# Interface mutations in a minibinder for Homeodomain-interacting protein kinase 1-like

The target is Homeodomain-interacting protein kinase 1-like, from Scomber scombrus.

Target sequence: MGTTSSSSADDSCIEDYKFLSRLGYGGFGDVFKCVDKRTKKIVALKVSNRPWGLVREASMLKKLMDHKLDQCNIVKFYNSFGTDRCLVFEPLDISLKGHLAETKVVMQLQDIRTVIEQMAEALDALKKIGVIHSDVNTNNIMLMDRVRPFRVKLIDFGMAISTCSAEQSHIDHGYSNR

Starting binder sequence: MKELARMVDEDGKPTVIIFKTDDGDHVFVRIDRDGDDVIINIQNLNTGEFITITIKDGKVEIEIEEP

Predicted structure:
């Protein structure tokens, strides 16, 4: 081990990554499968396609990781660089939409139930910290691999919003018990 | 300007090219094609300067944006 690691989120740059394939694209950025040349590990790299970068999404992701939501079927975010123009994530396989298009096989009820249960867990975890994803769809639900039972993770927090923390702290439900 | 990496489509046409400028900046070029329509995004990852070139219906539009 060297005396100190010179790499931090602010010291990373695009040439530290070898691009393998394009995993997807969106209005705010594209996602690539890459090798981190420093660690030799596979990562997903999101590169902004807007001049202001992915600042809002990066801020939200940092909040989610601070609350350990990567343990609740939400994608693990490692770091950002280039003034939040590039975001680094754990690798994932394919979106649910892409999987369905590729196989052209109707998912079994058990598979659907498993996916819904995992997404309900993710959304409940977000609710507990006052976050609304705002863009849940099959493009934003990723399979970890093709092995049953399917494991899925929620991605793309570019549309996510925080509810007011004061409202959360002081909201009395107010409704009578059923 | 030095080319650091590129990705290509099934026909061998570039879809992403990464350059390093003489000043040491990184430029990320994305090329999206749909038939004869082409959109080229050129982004300086150090400054945030962003150029979009849209080629559609035989017409070229260039948009330059700064952060």
């Amino acid at each position: 081990m060297g005396t100190t690691s010179s790499s931090s989120a602010d010291d990373s740059c695009i040439e530290d990554y070898k691009f393998l394939s394009r995993l997807g694209y969106g209005g705010f950025g594209d996602v690539f499968k890459c090798v981190d040349k420093r660690t030799k590990k596979i990562v997903a790299l999101k590169v902004s396609n807007r001049p202001w970068g992915l600042v809002r999404e990066a801020s939200m992701l940092k909040k989610l990781m601070d609350h350990k939501l990567d343990q609740c079927n939400i994608v693990k975010f490692y770091n950002s660089f280039g003034t939040d123009r590039c975001l680094v994530f754990e690798p994932l396989d394919i979106s649910l939409k892409g999987h369905l298009a590729e196989t052209k096989v109707v998912m079994q009820l058990q598979d659907i139930r498993t996916v819904i249960e995992q997404m309900a867990e993710a959304l409940d975890a977000l609710k507990k910290i006052g976050v609304i994803h705002s863009d849940v769809n099959t493009n934003n639900i990723m399979l970890m691999d093709r092995v049953r039972p399917f494991r899925v993770k929620l991605i793309d927090f570019g549309m996510a919003i925080s509810t007011c923390s004061a409202e959360q702290s002081h909201i009395d439900h107010g409704y009578s018990n059923r | 300007m030095k080319e650091l990496a590129r990705m290509v489509d099934e026909d061998g046409k570039p879809t992403v090219i990464i350059f390093k400028t003489d000043d040491g900046d990184h430029v990320f070029v994305r090329i999206d094609r749909d038939g004869d329509d082409v959109i080229i995004n050129i982004q300086n990852l150090n400054t945030g300067e962003f150029i979009t070139i849209t080629i559609k219906d035989g017409k070229v539009e260039i948009e330059i944006e700064e952060p």

All structures and effects described here come from computational prediction, and none has been measured experimentally.

## The binder's third strand and target Asp30

The first mutant combines R30M and G48T. Binder Arg30, on the third strand, forms a salt bridge with target Asp30 and packs against Asp30 and Asn49, while lying near the like charge of target Arg22. Binder Gly48, on the fifth strand, only grazes target Pro51 and Arg85. The pair is predicted to weaken binding. Met30 rests on target Asp30 and Phe32 without a salt bridge, and binder Thr48 and Asn44 gain backbone hydrogen bonds with target Arg85. Binder Asp32 now lies close to target Asp30, a possible source of repulsion, but the effects of the two mutations cannot be separated.

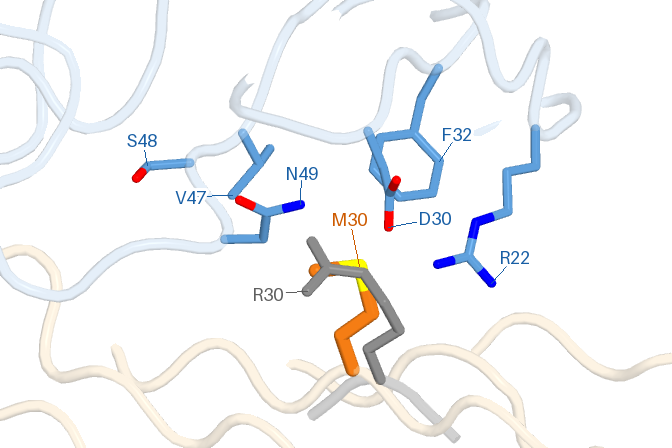
R30M and nearby target residues, including Arg22, Asp30 and Phe32, with the old side chain in gray, the new one in orange and the target's residues in blue. In every panel, a dashed line is a polar contact in that particular model; the discussion ignores those that don't recur across predictions.

Starting again from the original binder, R30M is paired with G48Q, replacing the same salt-bridging arginine and the same lightly touching glycine. This combination is predicted to destabilize the complex. Met30 sits as in the previous mutant, Gln48 packs against target Thr83, and binder Phe28 and Leu45 pick up contacts with target Ile14 and Arg85, respectively. The cost could lie with the methionine, the loss of glycine's small size and flexibility, or both.

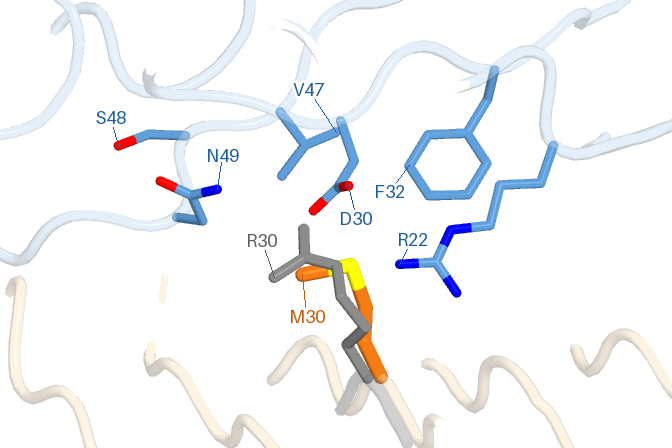
R30M in the mutant that also carries G48Q, with target Arg22, Asp30, Phe32 and Asn49.

R30T alone puts a short polar side chain in place of the arginine that pairs with target Asp30. Predicted binding is essentially unchanged, and the starting design remains the running best. Thr30 hardly reaches Asp30. In this background the salt bridge appears dispensable, perhaps because its benefit is offset by repulsion from target Arg22.

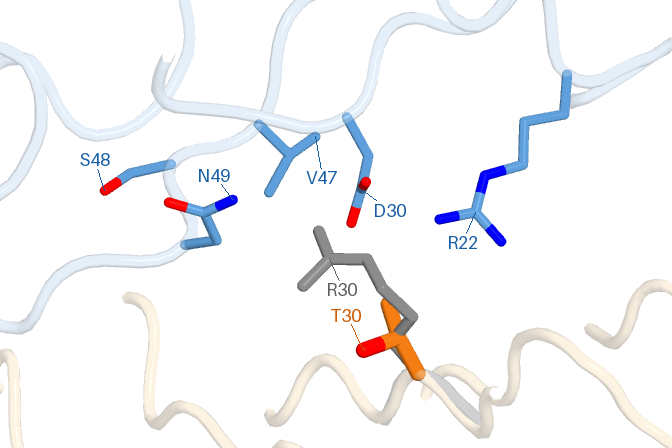
R30T beside target Arg22, Asp30 and Asn49.

## The surface around target Ile14 and Phe19

I18S alters a second-strand binder residue that packs against target Ile14 and Phe19. The mutation is predicted to weaken binding sharply. Ser18 makes no lasting contact with the target, and binder His26 stops packing against target Glu15, although binder Phe28 now touches target Ile14. Serine is probably too small and polar to cover this hydrophobic patch.

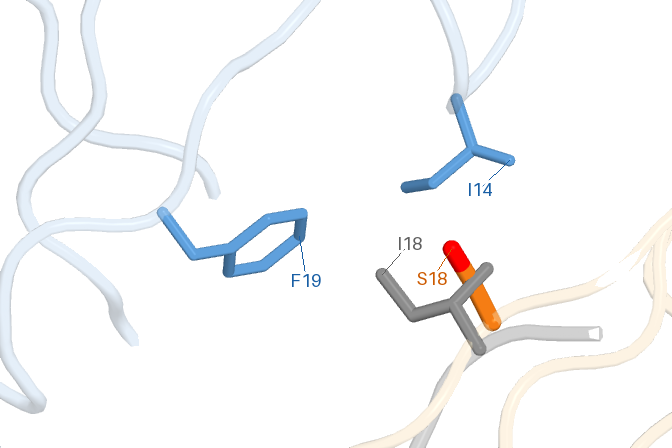
I18S opposite target Ile14 and Phe19.

The mutant carrying I18R and F28I changes that same isoleucine along with binder Phe28, which lies against target Phe19, Phe32 and Val47. A large destabilization of the complex is predicted. The binder no longer adopts a reliable pose, so no new contacts can be assigned. Burying a charge among nonpolar groups and removing an aromatic ring are both plausible causes.

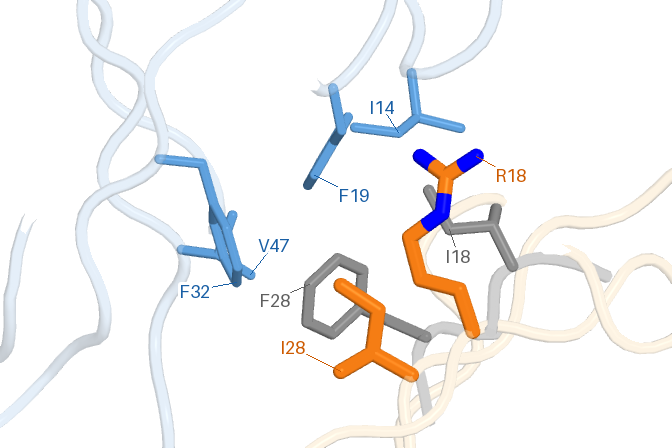
I18R and F28I with target Ile14, Phe19, Phe32 and Val47.

## The binder's termini and the region of target Glu15

E66Y lies in the binder's C-terminal tail, where the glutamate only brushes target Pro51. The predicted stability of the complex stays about the same, and the mutation is not kept. Tyr66 makes equally slight contact with Pro51, which suggests that the position is too peripheral for an aromatic ring to help.

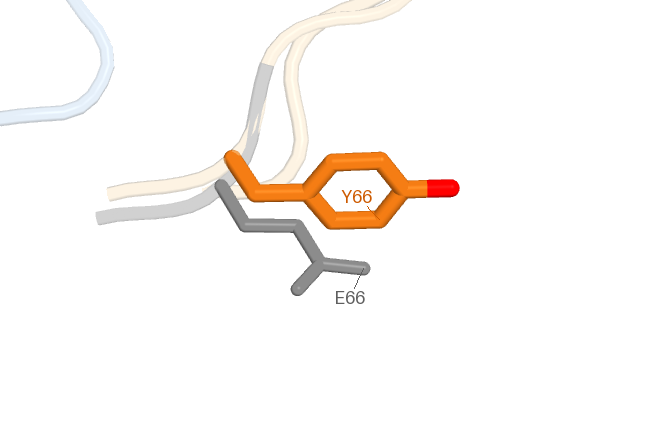
E66Y, with no target residue near enough to be drawn.

H26L replaces a third-strand binder histidine that packs against target Cys13, Ile14 and Glu15 and hydrogen bonds to Glu15. Binding is predicted to be much weaker, and the binder cannot be placed on the target with confidence. Leucine could supply nonpolar bulk but cannot donate a side-chain hydrogen bond, so the histidine's combination of a flat ring and a polar group may be what this site needs.

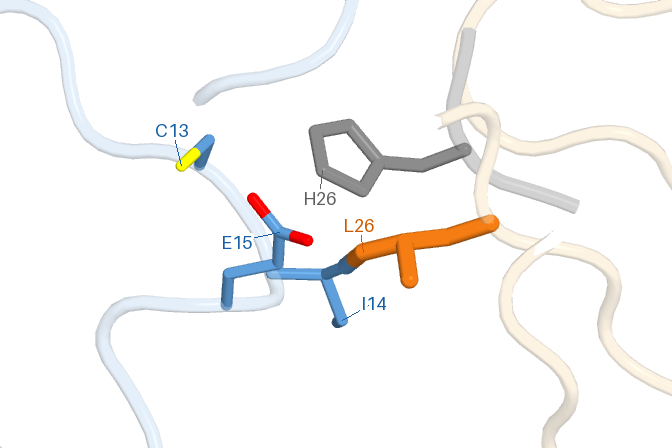
H26L next to target Cys13, Ile14 and Glu15.

On the binder's first strand, L4W enlarges a residue that rests against target Glu15. This mutation is predicted to destabilize the complex. Trp4 still packs on Glu15 and finds no additional partner, so the contacts do not explain the loss.

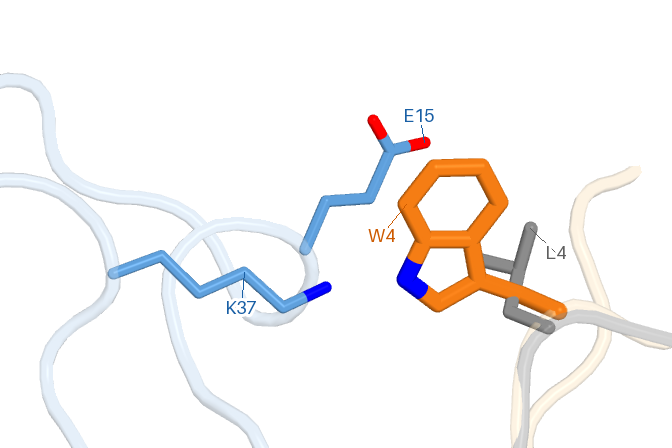
L4W with target Glu15 and Lys37.

A5Q and K20T are introduced together. Binder Ala5, on the first strand, has no consistent contact with the target, whereas binder Lys20, on the second, forms a salt bridge with target Glu15. The mutant is predicted to strengthen binding and becomes the running best. Gln5 hydrogen bonds to the backbone of target Tyr17 and Phe19, while Thr20 is almost out of reach of Glu15. The new bonds may outweigh the lost salt bridge, but neither mutation is tested alone, so the gain belongs to the pair.

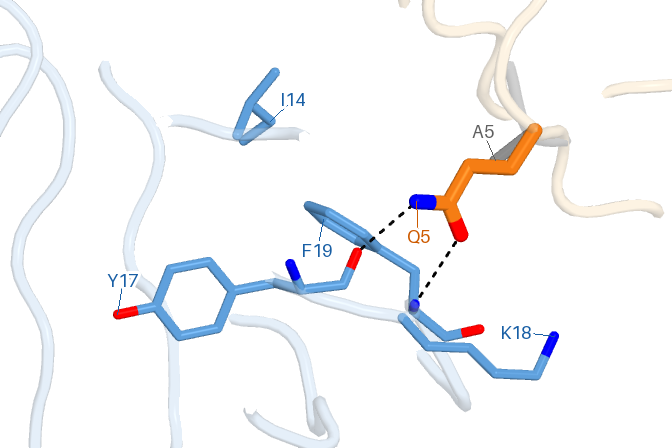
A5Q near target Tyr17, Lys18 and Phe19.

## Ring contacts around target Phe32 and Pro51

F28Y adds a hydroxyl to the binder ring that packs against target Phe19, Phe32 and Val47. It is predicted to stabilize the complex and joins A5Q and K20T in the running best. Tyr28 keeps the contacts with Phe32 and Val47, though not Phe19, and hydrogen bonds to target Asp30. Binder Arg30 also shifts, exchanging hydrogen bonds to the backbone of target Val47 and Ser48 for bonds to that of Gly26 and Gly29. It comes near target Arg22, which loses its salt bridge with binder Asp32. Tyrosine probably suits this site because it covers a nonpolar surface while reaching the carboxylate at its edge, and the repositioned arginine may contribute too.

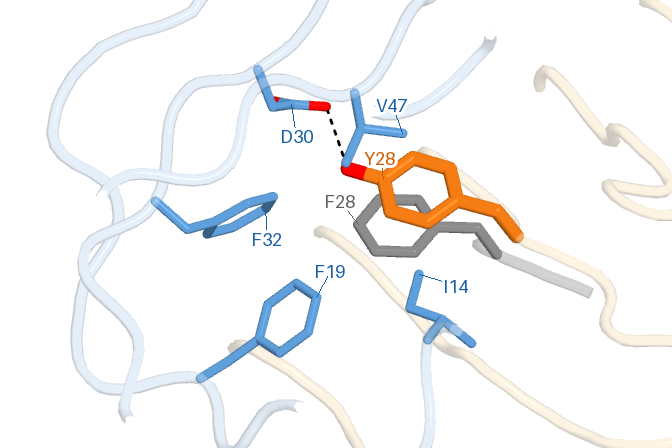
F28Y among target Phe19, Asp30, Phe32 and Val47.

F50H changes the fifth-strand binder residue that lies across target Asn49, Arg50 and Pro51. Relative to the running best, it is predicted to weaken binding greatly. His50 retains Asn49 and Pro51 but loses Arg50. Hydrogen bonds also disappear between binder Gln43 and target Arg85, and between the backbone of binder Leu45 and target Thr83. The larger, less polar phenyl ring may hold this whole side of the interface in position.

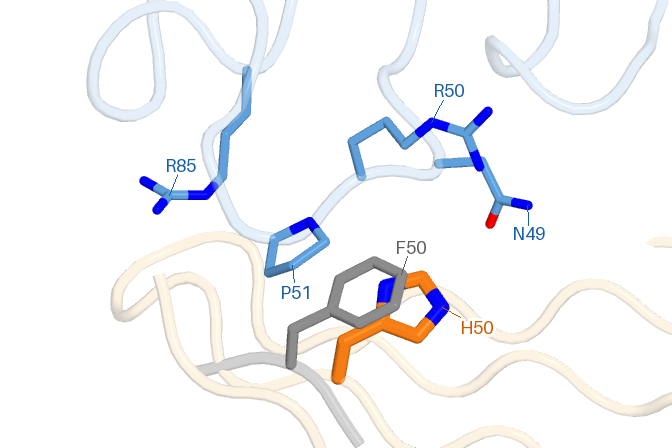
F50H with target Asn49, Arg50, Pro51 and Arg85.

M7F concerns a first-strand binder methionine that, in the running best, contacts target Phe19, Ser21 and Phe32. Stronger binding is predicted, and the mutation is carried forward. Phe7 keeps these partners and also packs against target Arg22, while binder Gln5 gives up its hydrogen bonds to the target backbone. A broad, rigid ring likely fits this partly aromatic surface better than a flexible methionine does.

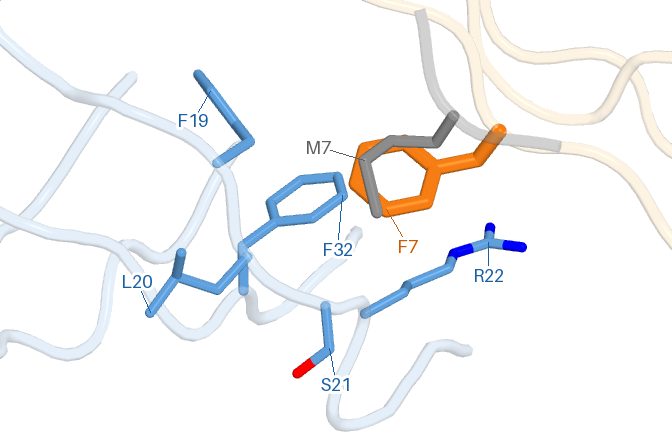
M7F against target Phe19, Ser21, Arg22 and Phe32.

Y28L puts an aliphatic side chain in place of the binder tyrosine that bonds to target Asp30 and packs on Phe32 and Val47. The mutant is predicted to destabilize the complex severely. Leu28 keeps both packing partners but cannot form the hydrogen bond. Binder Arg30 loses its hold on target Tyr25 and Gly26, and binder Ile18 parts from target Ile14. New contacts elsewhere, including binder Val16 with target Arg22 and binder Thr20 with target Glu15, do not compensate. Together with F28Y, this suggests that the tyrosine both anchors itself and helps to position its neighbors.

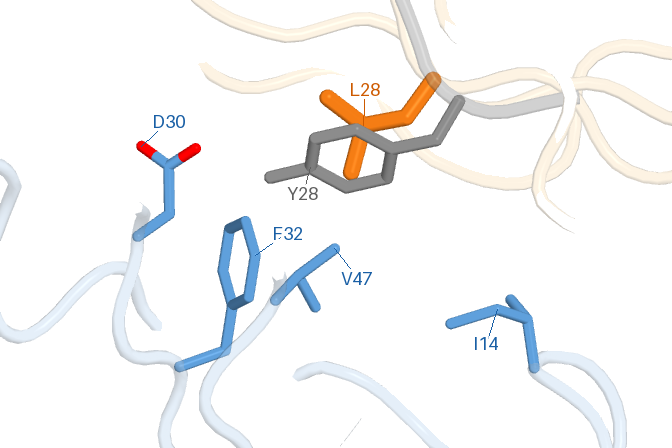
Y28L with target Ile14, Asp30, Phe32 and Val47.

F7S exchanges the binder ring lying on target Phe19, Ser21, Arg22 and Phe32 for a small polar group. A steep drop in binding strength is predicted. Ser7 makes only glancing contact with Arg22 and Phe32. The order of preference, phenylalanine over methionine over serine, is consistent with a site that rewards broad hydrophobic coverage.

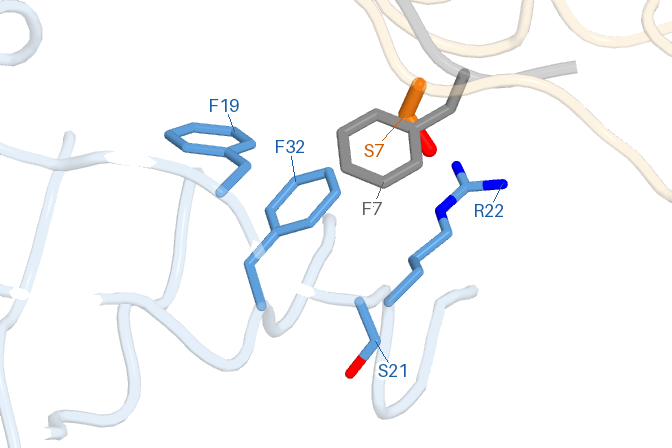
F7S facing target Phe19, Ser21, Arg22 and Phe32.

## Binder position 30 and the target's glycine-rich segment

R30T is now applied to the running best, which carries A5Q, M7F, K20T and F28Y. Here binder Arg30 packs against target Tyr25 and Asn49, hydrogen bonds to the backbone of target Gly26 and Gly29, and forms a salt bridge with target Asp30, still close to target Arg22. The mutation is predicted to weaken binding markedly. Thr30 offers only a hydrogen bond to target Asn49. The same mutation made little difference in the starting design, so the arginine seems to have become important on engaging the glycine-rich segment. A substitution tolerated in one background can therefore be costly in another.

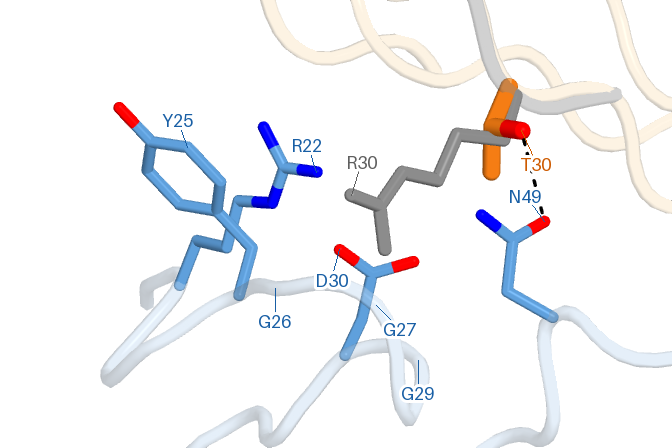
R30T with target Tyr25, Gly26, Gly29, Asp30 and Asn49.

R30E reverses the charge of this binder residue, which sits between its salt-bridge partner, target Asp30, and the positively charged target Arg22. It is predicted to destabilize the complex strongly. Glu30 does pair with Arg22, but it faces the like charge of Asp30 and makes no bonds to the glycines. Binder Asn41 also loses its contacts with target Asn49, and binder Leu45 its hydrogen bond to target Thr83. Satisfying Arg22 appears to be worth much less than engaging Asp30 and the nearby backbone.

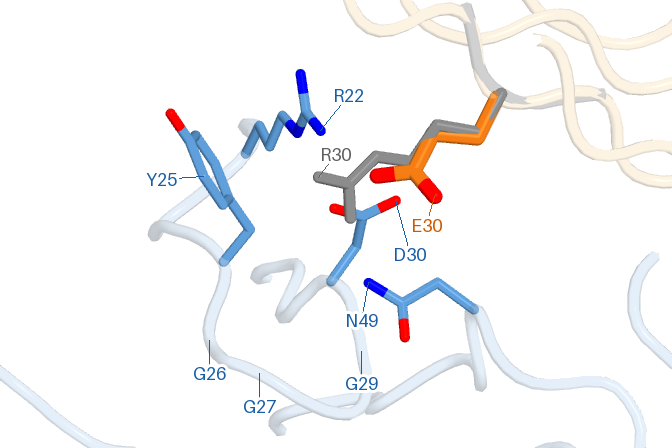
R30E with target Arg22, Gly26, Gly29 and Asp30.

Another mutant pairs R30K with N46I, replacing the arginine bound to target Asp30, Gly26 and Gly29 and a binder loop asparagine that scarcely meets target Thr83. Considerably weaker binding is predicted. Lys30 preserves the salt bridge and the bond to Gly26, but not the contacts with target Gly29 and Tyr25, and Ile46 finds no stable partner. Binder His26 loses its hydrogen bond to target Glu15, binder Leu45 its bond to target Thr83, and binder Asn41 its packing on target Asn49. Lysine may be unable to reproduce the spread of bonds made by arginine's guanidinium group, although N46I could also be responsible.

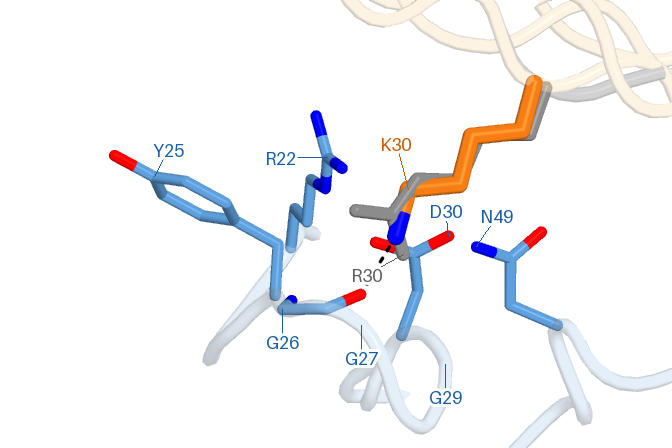
R30K with target Tyr25, Gly26, Gly29 and Asp30.

R30M on its own substitutes a long, uncharged side chain for the binder arginine that links target Tyr25, Gly26, Gly29, Asp30 and Asn49. The complex is predicted to be far less stable. Met30 only skims target Arg22, Asp30 and Asn49, and binder Asn41 no longer packs against Asn49. Length alone appears insufficient without the charge and hydrogen-bond donors.

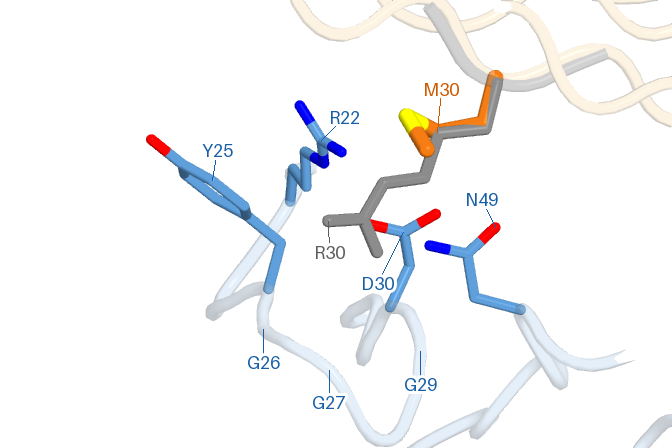
R30M with target Arg22, Tyr25, Asp30 and Asn49.

## The resulting interface

The best design overall carries A5Q, M7F, K20T and F28Y. It is predicted to bind much more strongly than the starting design, and its interface is modelled with confidence.

Final binder sequence: MKELQRFVDEDGKPTVIIFTTDDGDHVYVRIDRDGDDVIINIQNLNTGEFITITIKDGKVEIEIEEP

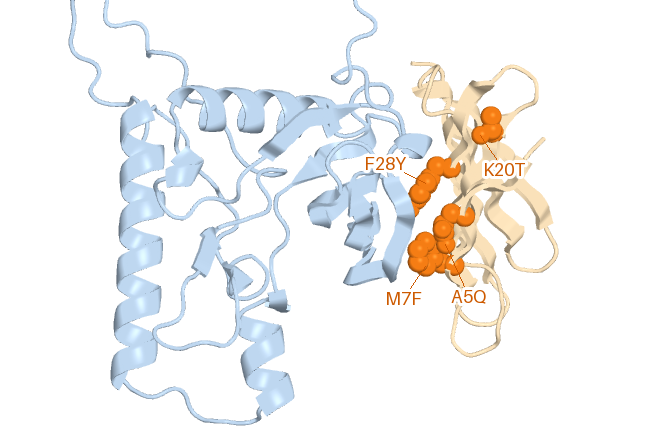
The whole final complex, with the target in pale blue, the binder in pale orange and the side chains that differ from the start as orange spheres.

The predictions favor a binder whose strands cover target Ile14, Phe19, Phe32 and Val47 with substantial hydrophobic side chains: phenylalanine at binder position 7, isoleucine at 18 and tyrosine at 28, whose hydroxyl also reaches target Asp30. Around this core, they favor histidine at binder position 26 to bond with target Glu15, and phenylalanine at 50 to lie over target Asn49, Arg50 and Pro51. In the improved background, binder position 30 calls for arginine, which engages both target Asp30 and the backbone of Gly26 and Gly29. Binder Gln5 and Thr20 are favored as a pair, and the salt bridge from binder position 20 to target Glu15 appears unnecessary.

The changes predicted to be most worth avoiding are serine at binder position 7 or 18, leucine at 26 or 28, histidine at 50, and a short, nonpolar or acidic residue at 30 once the arginine has engaged the glycine-rich segment. Extra bulk at the margins brings no predicted benefit, being unfavorable at binder position 4 and neutral at 66.